The target is the ATP synthase epsilon chain from Hyphomicrobiales.

Target sequence: MAELFQFELVSPERQLLSAHVAEVVVPGVEGEFGVLKDHSPLVSTINPGILKVRNDDGGWVEYFVRGGFAEISSGVLSVLAEQAVPVTEISAEQLDLAIRNAEEDLADAKDDNAKQKAEMTLSQLRDVAEALKSA

Starting minibinder sequence: PSRRIVKEYLARLRRIFKRVRGNPGASEELLESVGRFGERQARRLMPEEYEEFLKKRGLKEPLTFEEVFELIEEILQ

Folding the sequences together gives this model.
Amino acid sequence: MAELFQFELVSPERQLLSAHVAEVVVPGVEGEFGVLKDHSPLVSTINPGILKVRNDDGGWVEYFVRGGFAEISSGVLSVLAEQAVPVTEISAEQLDLAIRNAEEDLADAKDDNAKQKAEMTLSQLRDVAEALKSA
Amino acid sequence: PSRRIVKEYLARLRRIFKRVRGNPGASEELLESVGRFGERQARRLMPEEYEEFLKKRGLKEPLTFEEVFELIEEILQ
């Protein structure tokens, strides 16, 4: 049995998820980080990218997130995002815009850290685009 | 978006402000990021309240972290 913790994903338009989950991989501005039960408290800015959730049955669900923060407090992970959409619901227009924004971030990057973040976002989004073509 | 969902979103943002404000180890970069994000969200989601707050207090953009925190608290009261 996986150890579970409460995860909440919220945007101004909807609460996308409120559930007990086994793991969340968050695209943080200092790099991707994984959250398991009993992770220490934090507040981190999120990087545009793919947030991944592992359910109690071991299955993964992915969300595109942009703008906002991840907060861990009292055993609850909350992700507050300006934009959040399940990758299964993302439109070609939304995906193309996200890719273009990441390309601009890469072009504007002033240091290796900013460059790496934009490259990771692009890689994740292009993988999503490729996966959607195969479906 | 429903008024309830916007208020819940802003209430969660208020909790993030409280966490960062109460943490002496929070970096200046994190404080600036939270403050700028909060100002943008309040302006976008509650534009009338945002403008009224600025006008009533004689404030100009950009607002400080503390000013944004006060604004969000007033919106949620």
């Amino acid at each position: 049995m996986a150890e579970l913790f409460q995860f909440e994903l919220v945007s101004p338009e909807r609460q996308l998820l409120s559930a007990h989950v086994a793991e969340v991989v968050v695209p943080g501005v200092e790099g991707e980080f994984g959250v398991l039960k009993d992770h220490s408290p934090l507040v981190s800015t999120i990087n545009p990218g793919i947030l991944k959730v592992r359910n109690d049955d071991g299955g993964w669900v992915e969300y595109f997130v942009r703008g906002g923060f991840a907060e861990i407090s009292s055993g609850v992970l909350s992700v507050l995002a300006e934009q959040a959409v399940p990758v299964t619901e993302i439109s070609a227009e939304q995906l193309d815009l996200a890719i273009r924004n990441a390309e601009e971030d890469l072009a504007d990057a002033k240091d290796d850290n900013a460059k790496q973040k934009a490259e990771m976002t692009l890689s994740q989004l292009r993988d999503v685009a490729e996966a959607l073509k195969s479906a | 978006p429903s008024r309830r969902i916007v208020k819940e979103y802003l209430a969660r943002l208020r909790r993030i402000f409280k966490r960062v404000r109460g943490n002496p180890g929070a970096s200046e970069e994190l404080l600036e990021s939270v403050g700028r994000f909060g100002e943008r969200q309040a302006r976008r989601l509650m534009p009338e309240e945002y403008e009224e707050f600025l006008k009533k207090r004689g404030l100009k953009e950009p607002l400080t972290f503390e000013e944004v925190f006060e604004l969000i608290e007033e919106i949620l009261q």

All structures here are computed models, and the binding outcomes drawn from them are predictions, not measurements.

## Mutant 1: Glu70Ala

Glu70Ala removes a charge from binder helix 4, at a position with no lasting target contact. Predicted affinity is essentially unchanged, so the starting design remains the current lead. Alanine makes no contact either, which probably explains the tolerance.

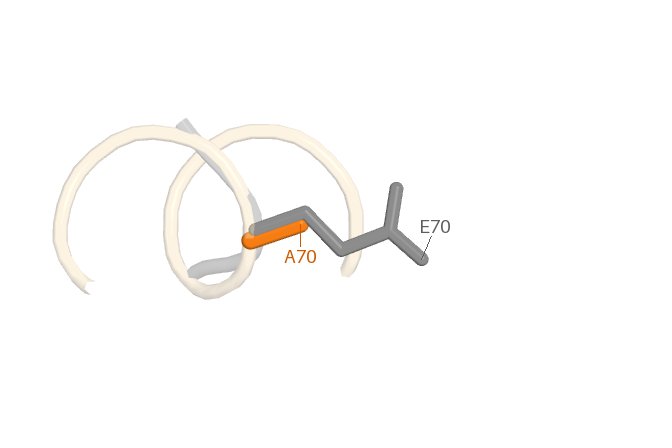
Glu70Ala, with the old side chain gray and the new one orange; target residues, blue in close-ups, are too distant to appear here. Throughout, dashed lines are the polar contacts of just the one model drawn; the description keeps to bonds found in a majority of the models.

## Mutant 2: Positions 19 and 41

Arg19Gln in helix 1 is paired with Gln41Arg in helix 2. Arg19 rests against target Val43, forms a salt bridge with target Glu71 and hydrogen-bonds to the backbone of target Ile72. Gln41 hydrogen-bonds to target Glu82.

Predicted affinity decreases sharply. Gln19 bonds to the target backbone at Leu42 and Ile72 but lacks the salt bridge. Arg41 trades the hydrogen bond for a salt bridge, and binder Leu45 leaves target Pro12. Binder Arg40 and Arg44 already pair with target Glu82, so another arginine may crowd the site, although either swap could be responsible.

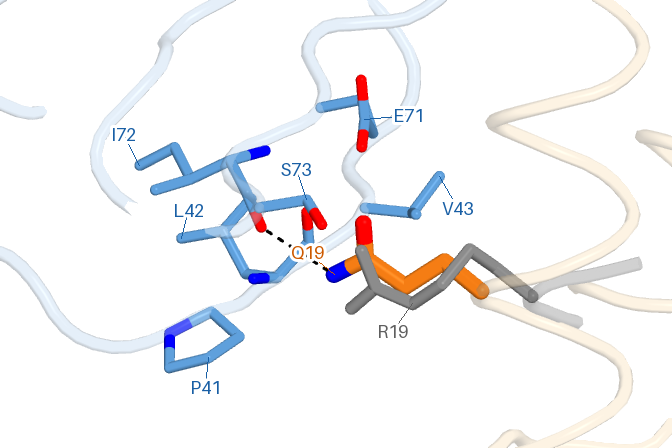
Arg19Gln near target Leu42, Val43, Glu71 and Ile72.

## Mutant 3: Positions 8 and 26

Glu8Arg in binder helix 1 and Ala26Pro in a loop alter residues that do not engage the target. Predicted affinity holds level, and neither swap is kept. Arg8 only grazes target Gln15, Pro26 stays clear, and binder Phe37 gains contact with target Leu80. Both positions seem too peripheral to matter much.

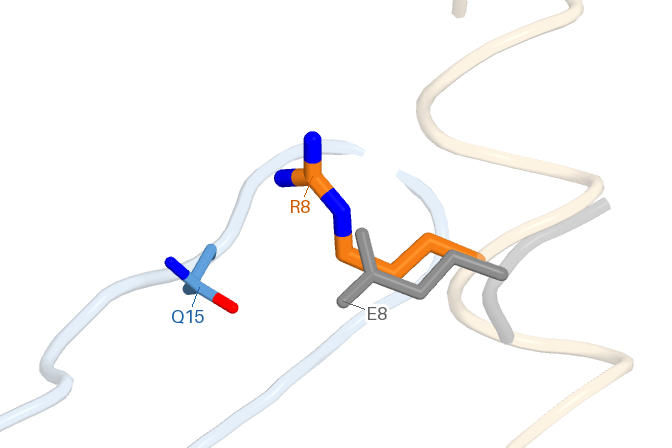
Glu8Arg beside target Gln15.

## Mutant 4: Positions 13 and 34

Leu13Trp and Val34Trp enlarge two hydrophobic residues, which lie against target Leu80 and Phe69 respectively. The result is a decrease in predicted affinity.

Trp34 still meets target Phe69, but Trp13 hardly reaches target Leu80. Binder Arg44 loses its salt bridge, and binder Phe37 withdraws from target Gly67. Together, the bulky rings may disturb the fit of the helices against the target's strands.

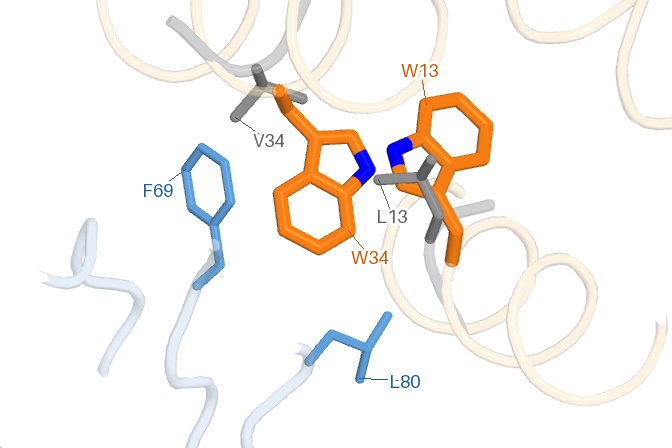
Leu13Trp and Val34Trp with target Phe69 and Leu80.

## Mutant 5: Positions 8, 9, 13 and 33

This mutant combines Glu8Asn, Tyr9Val, Leu13Ile and Ser33Leu. Tyr9 nestles among target Ser11, Pro12, Leu80 and Ala81, and Leu13 also meets target Leu80. Ser33 skims target Thr45 and Phe69, while binder Glu8 has no partner.

Predicted affinity decreases greatly, and the binder can no longer be placed reliably, so its new contacts are unknown. One plausible cause is that valine cannot span the surface the tyrosine ring covers.

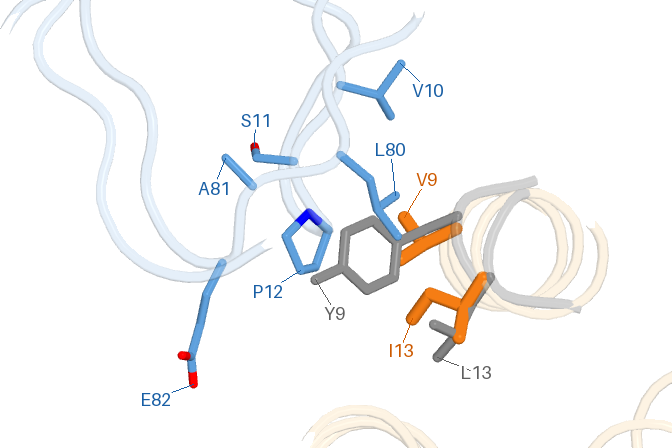
Tyr9Val and Leu13Ile, laid onto the earlier design's pose, near target Ser11, Pro12, Leu80 and Ala81.

## Mutant 6: Positions 13, 16, 34 and 37

Leu13Phe, Ile16Ala, Val34Ala and Phe37Leu reshape the binder's hydrophobic face. Leu13 touches target Leu80, Val34 touches target Phe69, and Ile16 touches both. Phe37 covers target Gly67, Gly68, Phe69 and Glu82.

Predicted affinity decreases. All four new residues contact target Phe69, and Leu37 keeps its predecessor's partners, but positions 13 and 16 both leave target Leu80. Poorer burial of that leucine may account for the loss.

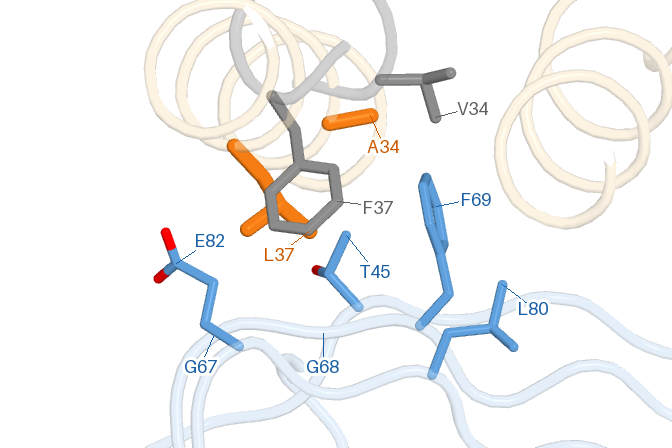
Phe37Leu and Val34Ala near target Gly67, Gly68, Phe69 and Glu82.

## Mutant 7: Ile16Ala

Ile16Ala now appears alone, shortening the side chain that spans target Phe69 and Leu80. This single swap is enough to decrease predicted affinity. Ala16 keeps the first contact and loses the second, and extra packing by binder Leu13 and Arg19 does not compensate. Isoleucine's bulk probably helps exclude water from this patch.

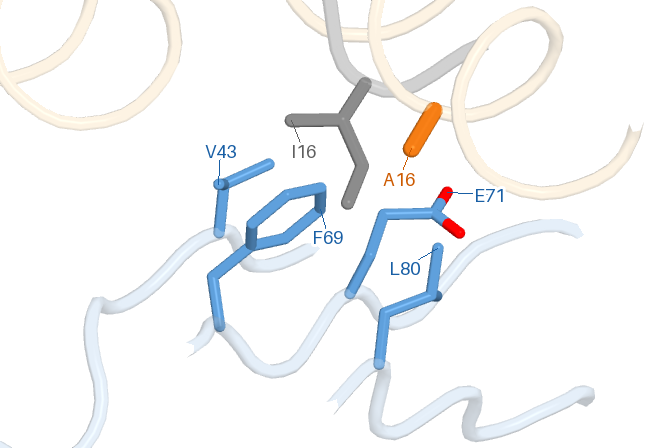
Ile16Ala with target Val43, Phe69, Glu71 and Leu80.

## Mutant 8: Positions 16 and 20

Ile16Asp replaces the same isoleucine with an acid, while Val20Leu lengthens a residue that just reaches target Val43. A large decrease in predicted affinity follows.

Leu20 sits more fully against target Val43, but Asp16 loses target Leu80 and brings its negative charge close to target Glu71. Repulsion and the cost of stripping water from a carboxylate are the likely causes.

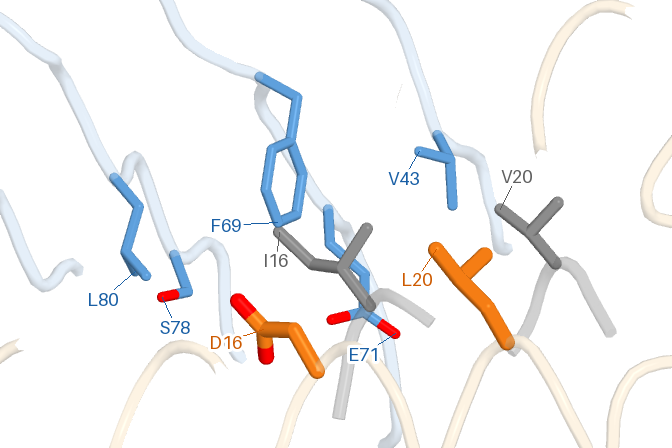
Ile16Asp and Val20Leu near target Val43, Phe69, Glu71 and Leu80.

## Mutant 9: Positions 19 and 45

Arg19Asn replaces the salt-bridge partner of target Glu71, and Leu45Glu replaces a residue resting on target Pro12. There is no appreciable change in predicted affinity, and the starting design stays the current lead.

Asn19 hydrogen-bonds to target Glu71 and still touches target Val43, while Glu45 keeps the proline contact. The salt bridge at position 19 appears dispensable, which shifts suspicion in mutant 2 toward Gln41Arg.

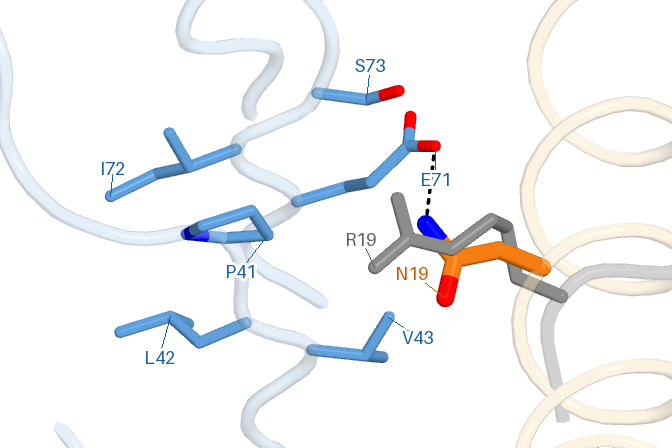
Arg19Asn near target Val43, Glu71 and Ile72.

## Mutant 10: Positions 5 and 34

Ile5Arg changes a helix 1 residue lying against target Glu13 and Arg14, and Val34Leu adds a carbon opposite target Phe69. Predicted affinity increases, and this mutant becomes the current lead.

Arg5 keeps both neighbors, reaches target Pro12 and hydrogen-bonds to the backbone of target Glu13. Leu34 stays on target Phe69. Arginine's long stem and polar tip seem to suit this target loop, and leucine may fill space better than valine, but their contributions cannot be separated.

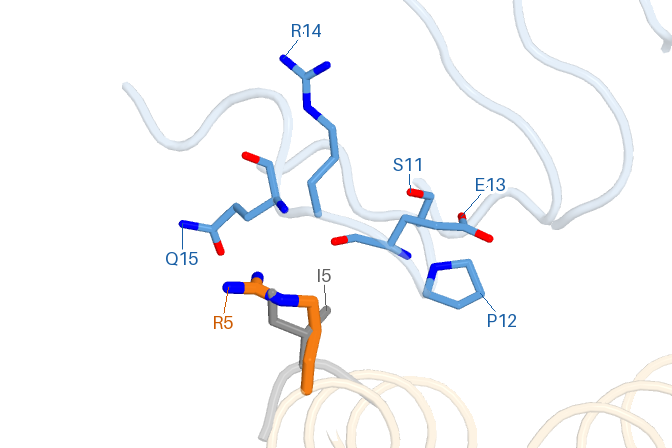
Ile5Arg beside target Pro12, Glu13 and Arg14.

## Mutant 11: Positions 12, 15, 19 and 37

The swaps are Arg12Phe, Arg15Glu, Arg19Lys and Phe37Tyr. In the current lead, Arg12 forms a salt bridge with target Glu8, hydrogen-bonds to target Gln15 and lies across target Val10 and Leu80. Arg15 and Arg19 pair with target Glu71, and Phe37 covers the patch around target Gly68.

Predicted affinity decreases steeply. Lys19 preserves its salt bridge and Tyr37 adds a hydrogen bond to the backbone of target Gly67, but Phe12 offers only packing and Glu15 disengages. Losing two positive charges opposite target glutamates is a likely cost.

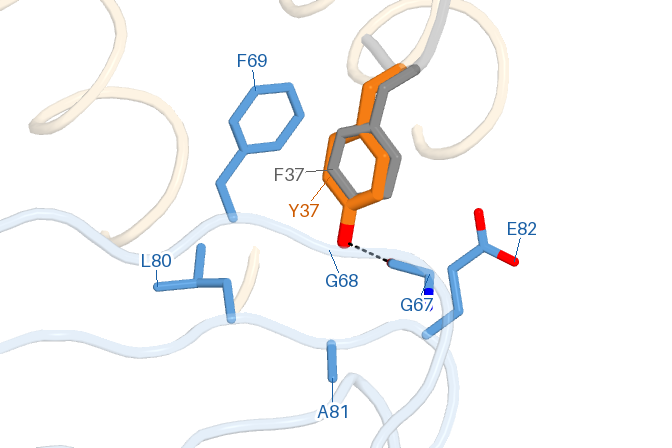
Phe37Tyr with target Gly67, Gly68, Phe69 and Glu82.

## Mutant 12: Positions 9, 34, 40 and 45

Tyr9Trp comes with Leu34Phe, Arg40Ile and Leu45Ala. Tyr9 contacts target Ser11, Pro12 and Leu80, Leu34 meets target Phe69, Arg40 pairs with target Glu82, and Leu45 touches target Pro12. Together, the swaps decrease predicted affinity substantially.

Trp9 adds target Val10 and Phe34 keeps its partner, but Ile40 and Ala45 both lose touch with the target. Binder Pro1 and Arg5 also leave target Pro12. These losses may outweigh anything the larger rings offer.

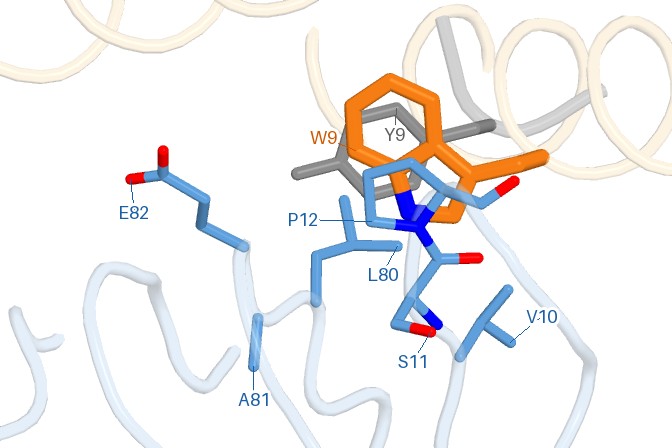
Tyr9Trp near target Val10, Ser11, Pro12 and Leu80.

## Mutant 13: Arg19Ile

Arg19Ile replaces a residue that now forms a salt bridge with target Glu71 and hydrogen-bonds to target Ser73 and the backbone of target Ile72. Predicted affinity increases, and Ile19 joins Arg5 and Leu34 in the current lead.

Isoleucine simply leans against target Glu71, so the contacts alone do not explain the gain. Perhaps a compact side chain costs less to immobilize and desolvate, while binder Arg15 can still balance the glutamate's charge.

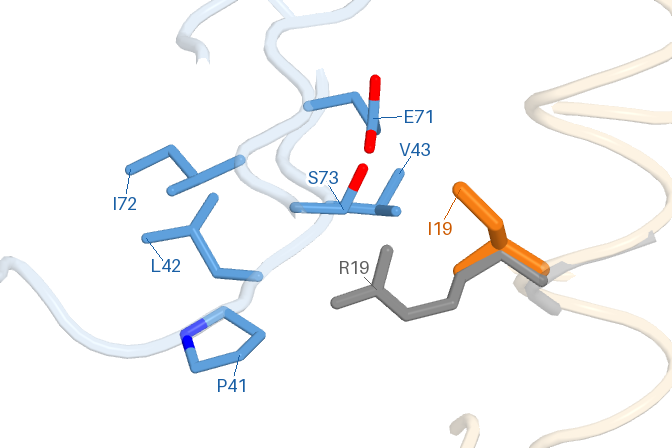
Arg19Ile near target Glu71, Ile72 and Ser73.

## Mutant 14: Positions 12, 33, 34 and 40

Here Arg12Phe accompanies Ser33Asn, Leu34Ile and Arg40Gln. Arg12 and Arg40 form salt bridges with target Glu8 and Glu82 respectively, while Ser33 and Leu34 face target Phe69. The decrease in predicted affinity is large.

Asn33 and Ile34 make much the same contacts as before. Phe12 retains target Val10 and Leu80, but Gln40 merely brushes target Glu82, and both salt bridges disappear. As in mutants 11 and 12, these arginines look important, though neither is tested alone.

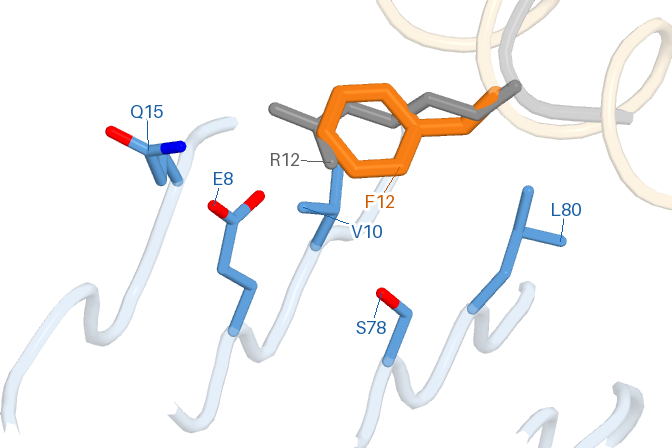
Arg12Phe with target Glu8, Val10, Gln15 and Leu80.

## Mutant 15: Positions 9, 13, 19 and 41

This mutant carries Tyr9Asn, Leu13Ile, Ile19Ala and Gln41Met. Tyr9 lies among target Ser11, Pro12 and Leu80 and now hydrogen-bonds to the backbone of target Ala81. Leu13 touches target Leu80, Ile19 touches target Glu71, and Gln41 bonds to target Glu82.

Predicted affinity decreases markedly. Asn9 bonds to the target backbone at Ser11 and Pro12 but abandons target Leu80, which Ile13 still contacts. Ala19 scarcely reaches target Val43, and Met41 moves to target Pro12. Losing the ring at position 9 and the amide at 41 probably contributes, echoing mutants 5 and 2.

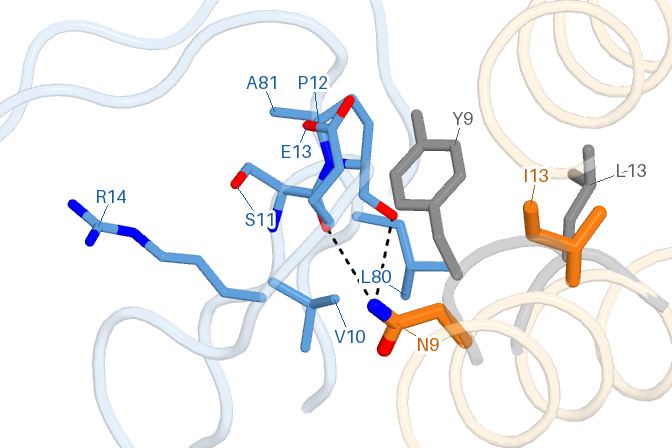
Tyr9Asn and Leu13Ile near target Val10, Ser11, Pro12 and Leu80.

## Mutant 16: Arg21Glu

Arg21Glu reverses a helix 1 charge that has no regular target partner. Predicted affinity stays about the same, and the swap is not kept. Glu21 also remains outside the interface, and a new hydrogen bond from binder Arg15 to target Ser73 apparently adds little.

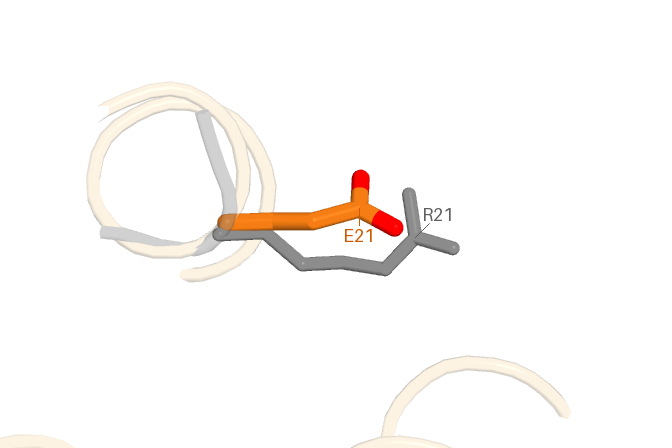
Arg21Glu, with no target residue near enough to draw.

## Mutant 17: Positions 9, 33, 35 and 69

Tyr9Trp is combined with Ser33Asp, Gly35Ala and Phe69His. Tyr9 contacts target Ser11, Pro12, Leu80 and Ala81, and Ser33 lightly touches target Thr45 and Phe69. Binder Gly35 in helix 2 and the binder's own Phe69 in helix 4 lie outside the interface. Predicted affinity increases, and all four swaps are kept.

Trp9 gives up target Ala81 but lies against target Val10 and hydrogen-bonds to its backbone. Asp33 hydrogen-bonds to target Thr45 and settles against target Phe69. Ala35 and His69 make no steady contact, and binder Leu13 leaves target Leu80. Trp9 and Asp33 are plausible contributors, and alanine may stabilize the helix. Tryptophan cannot take sole credit, particularly as it also appears in mutant 12.

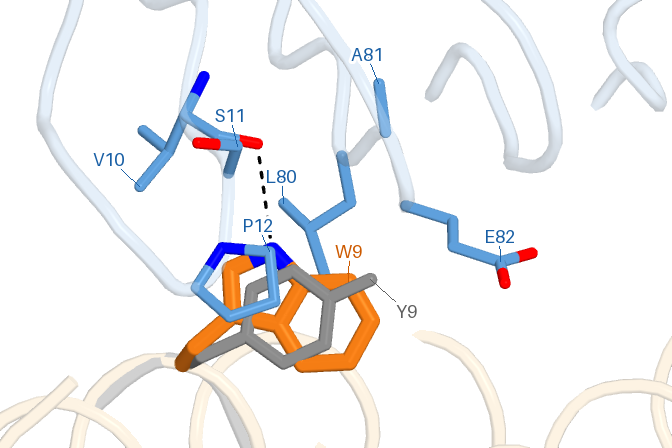
Tyr9Trp with target Val10, Ser11, Pro12, Leu80 and Ala81.

## What the target wants from a binder

Mutant 17 is the best design overall, with a confidently modeled interface and a large increase in predicted affinity over the start. It carries Ile5Arg, Tyr9Trp, Arg19Ile, Ser33Asp, Val34Leu, Gly35Ala and Phe69His.

Final sequence: PSRRRVKEWLARLRRIFKIVRGNPGASEELLEDLARFGERQARRLMPEEYEEFLKKRGLKEPLTFEEVHELIEEILQ

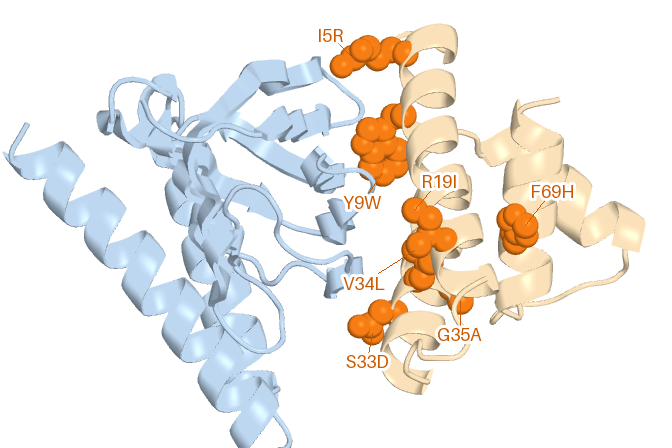
The final complex, with the target pale blue, the binder pale orange and side chains that differ from the start as orange spheres.

The predictions favor a hydrophobic center over target Phe69 and Leu80. On the binder, this means an aromatic ring at position 9, isoleucine at 16, leucine at 30 and 34, and phenylalanine at 37. Nearby, at 19, isoleucine is preferred to arginine.

Around that center, they favor binder arginines facing the target's acids: position 12 opposite Glu8, 15 opposite Glu71, and 40 and 44 opposite Glu82, assisted by binder Gln41. Binder Arg5 at the target's Pro12 loop and binder Asp33 at target Thr45 extend the interface, although most of these preferences rest on combined swaps.

The models argue against small residues at binder position 9, alanine or an acid at 16, paired tryptophans at 13 and 34, and combinations that remove Arg12, Arg40 or Gln41. Swaps outside the interface, such as those at 21 and 70, do little to predicted affinity.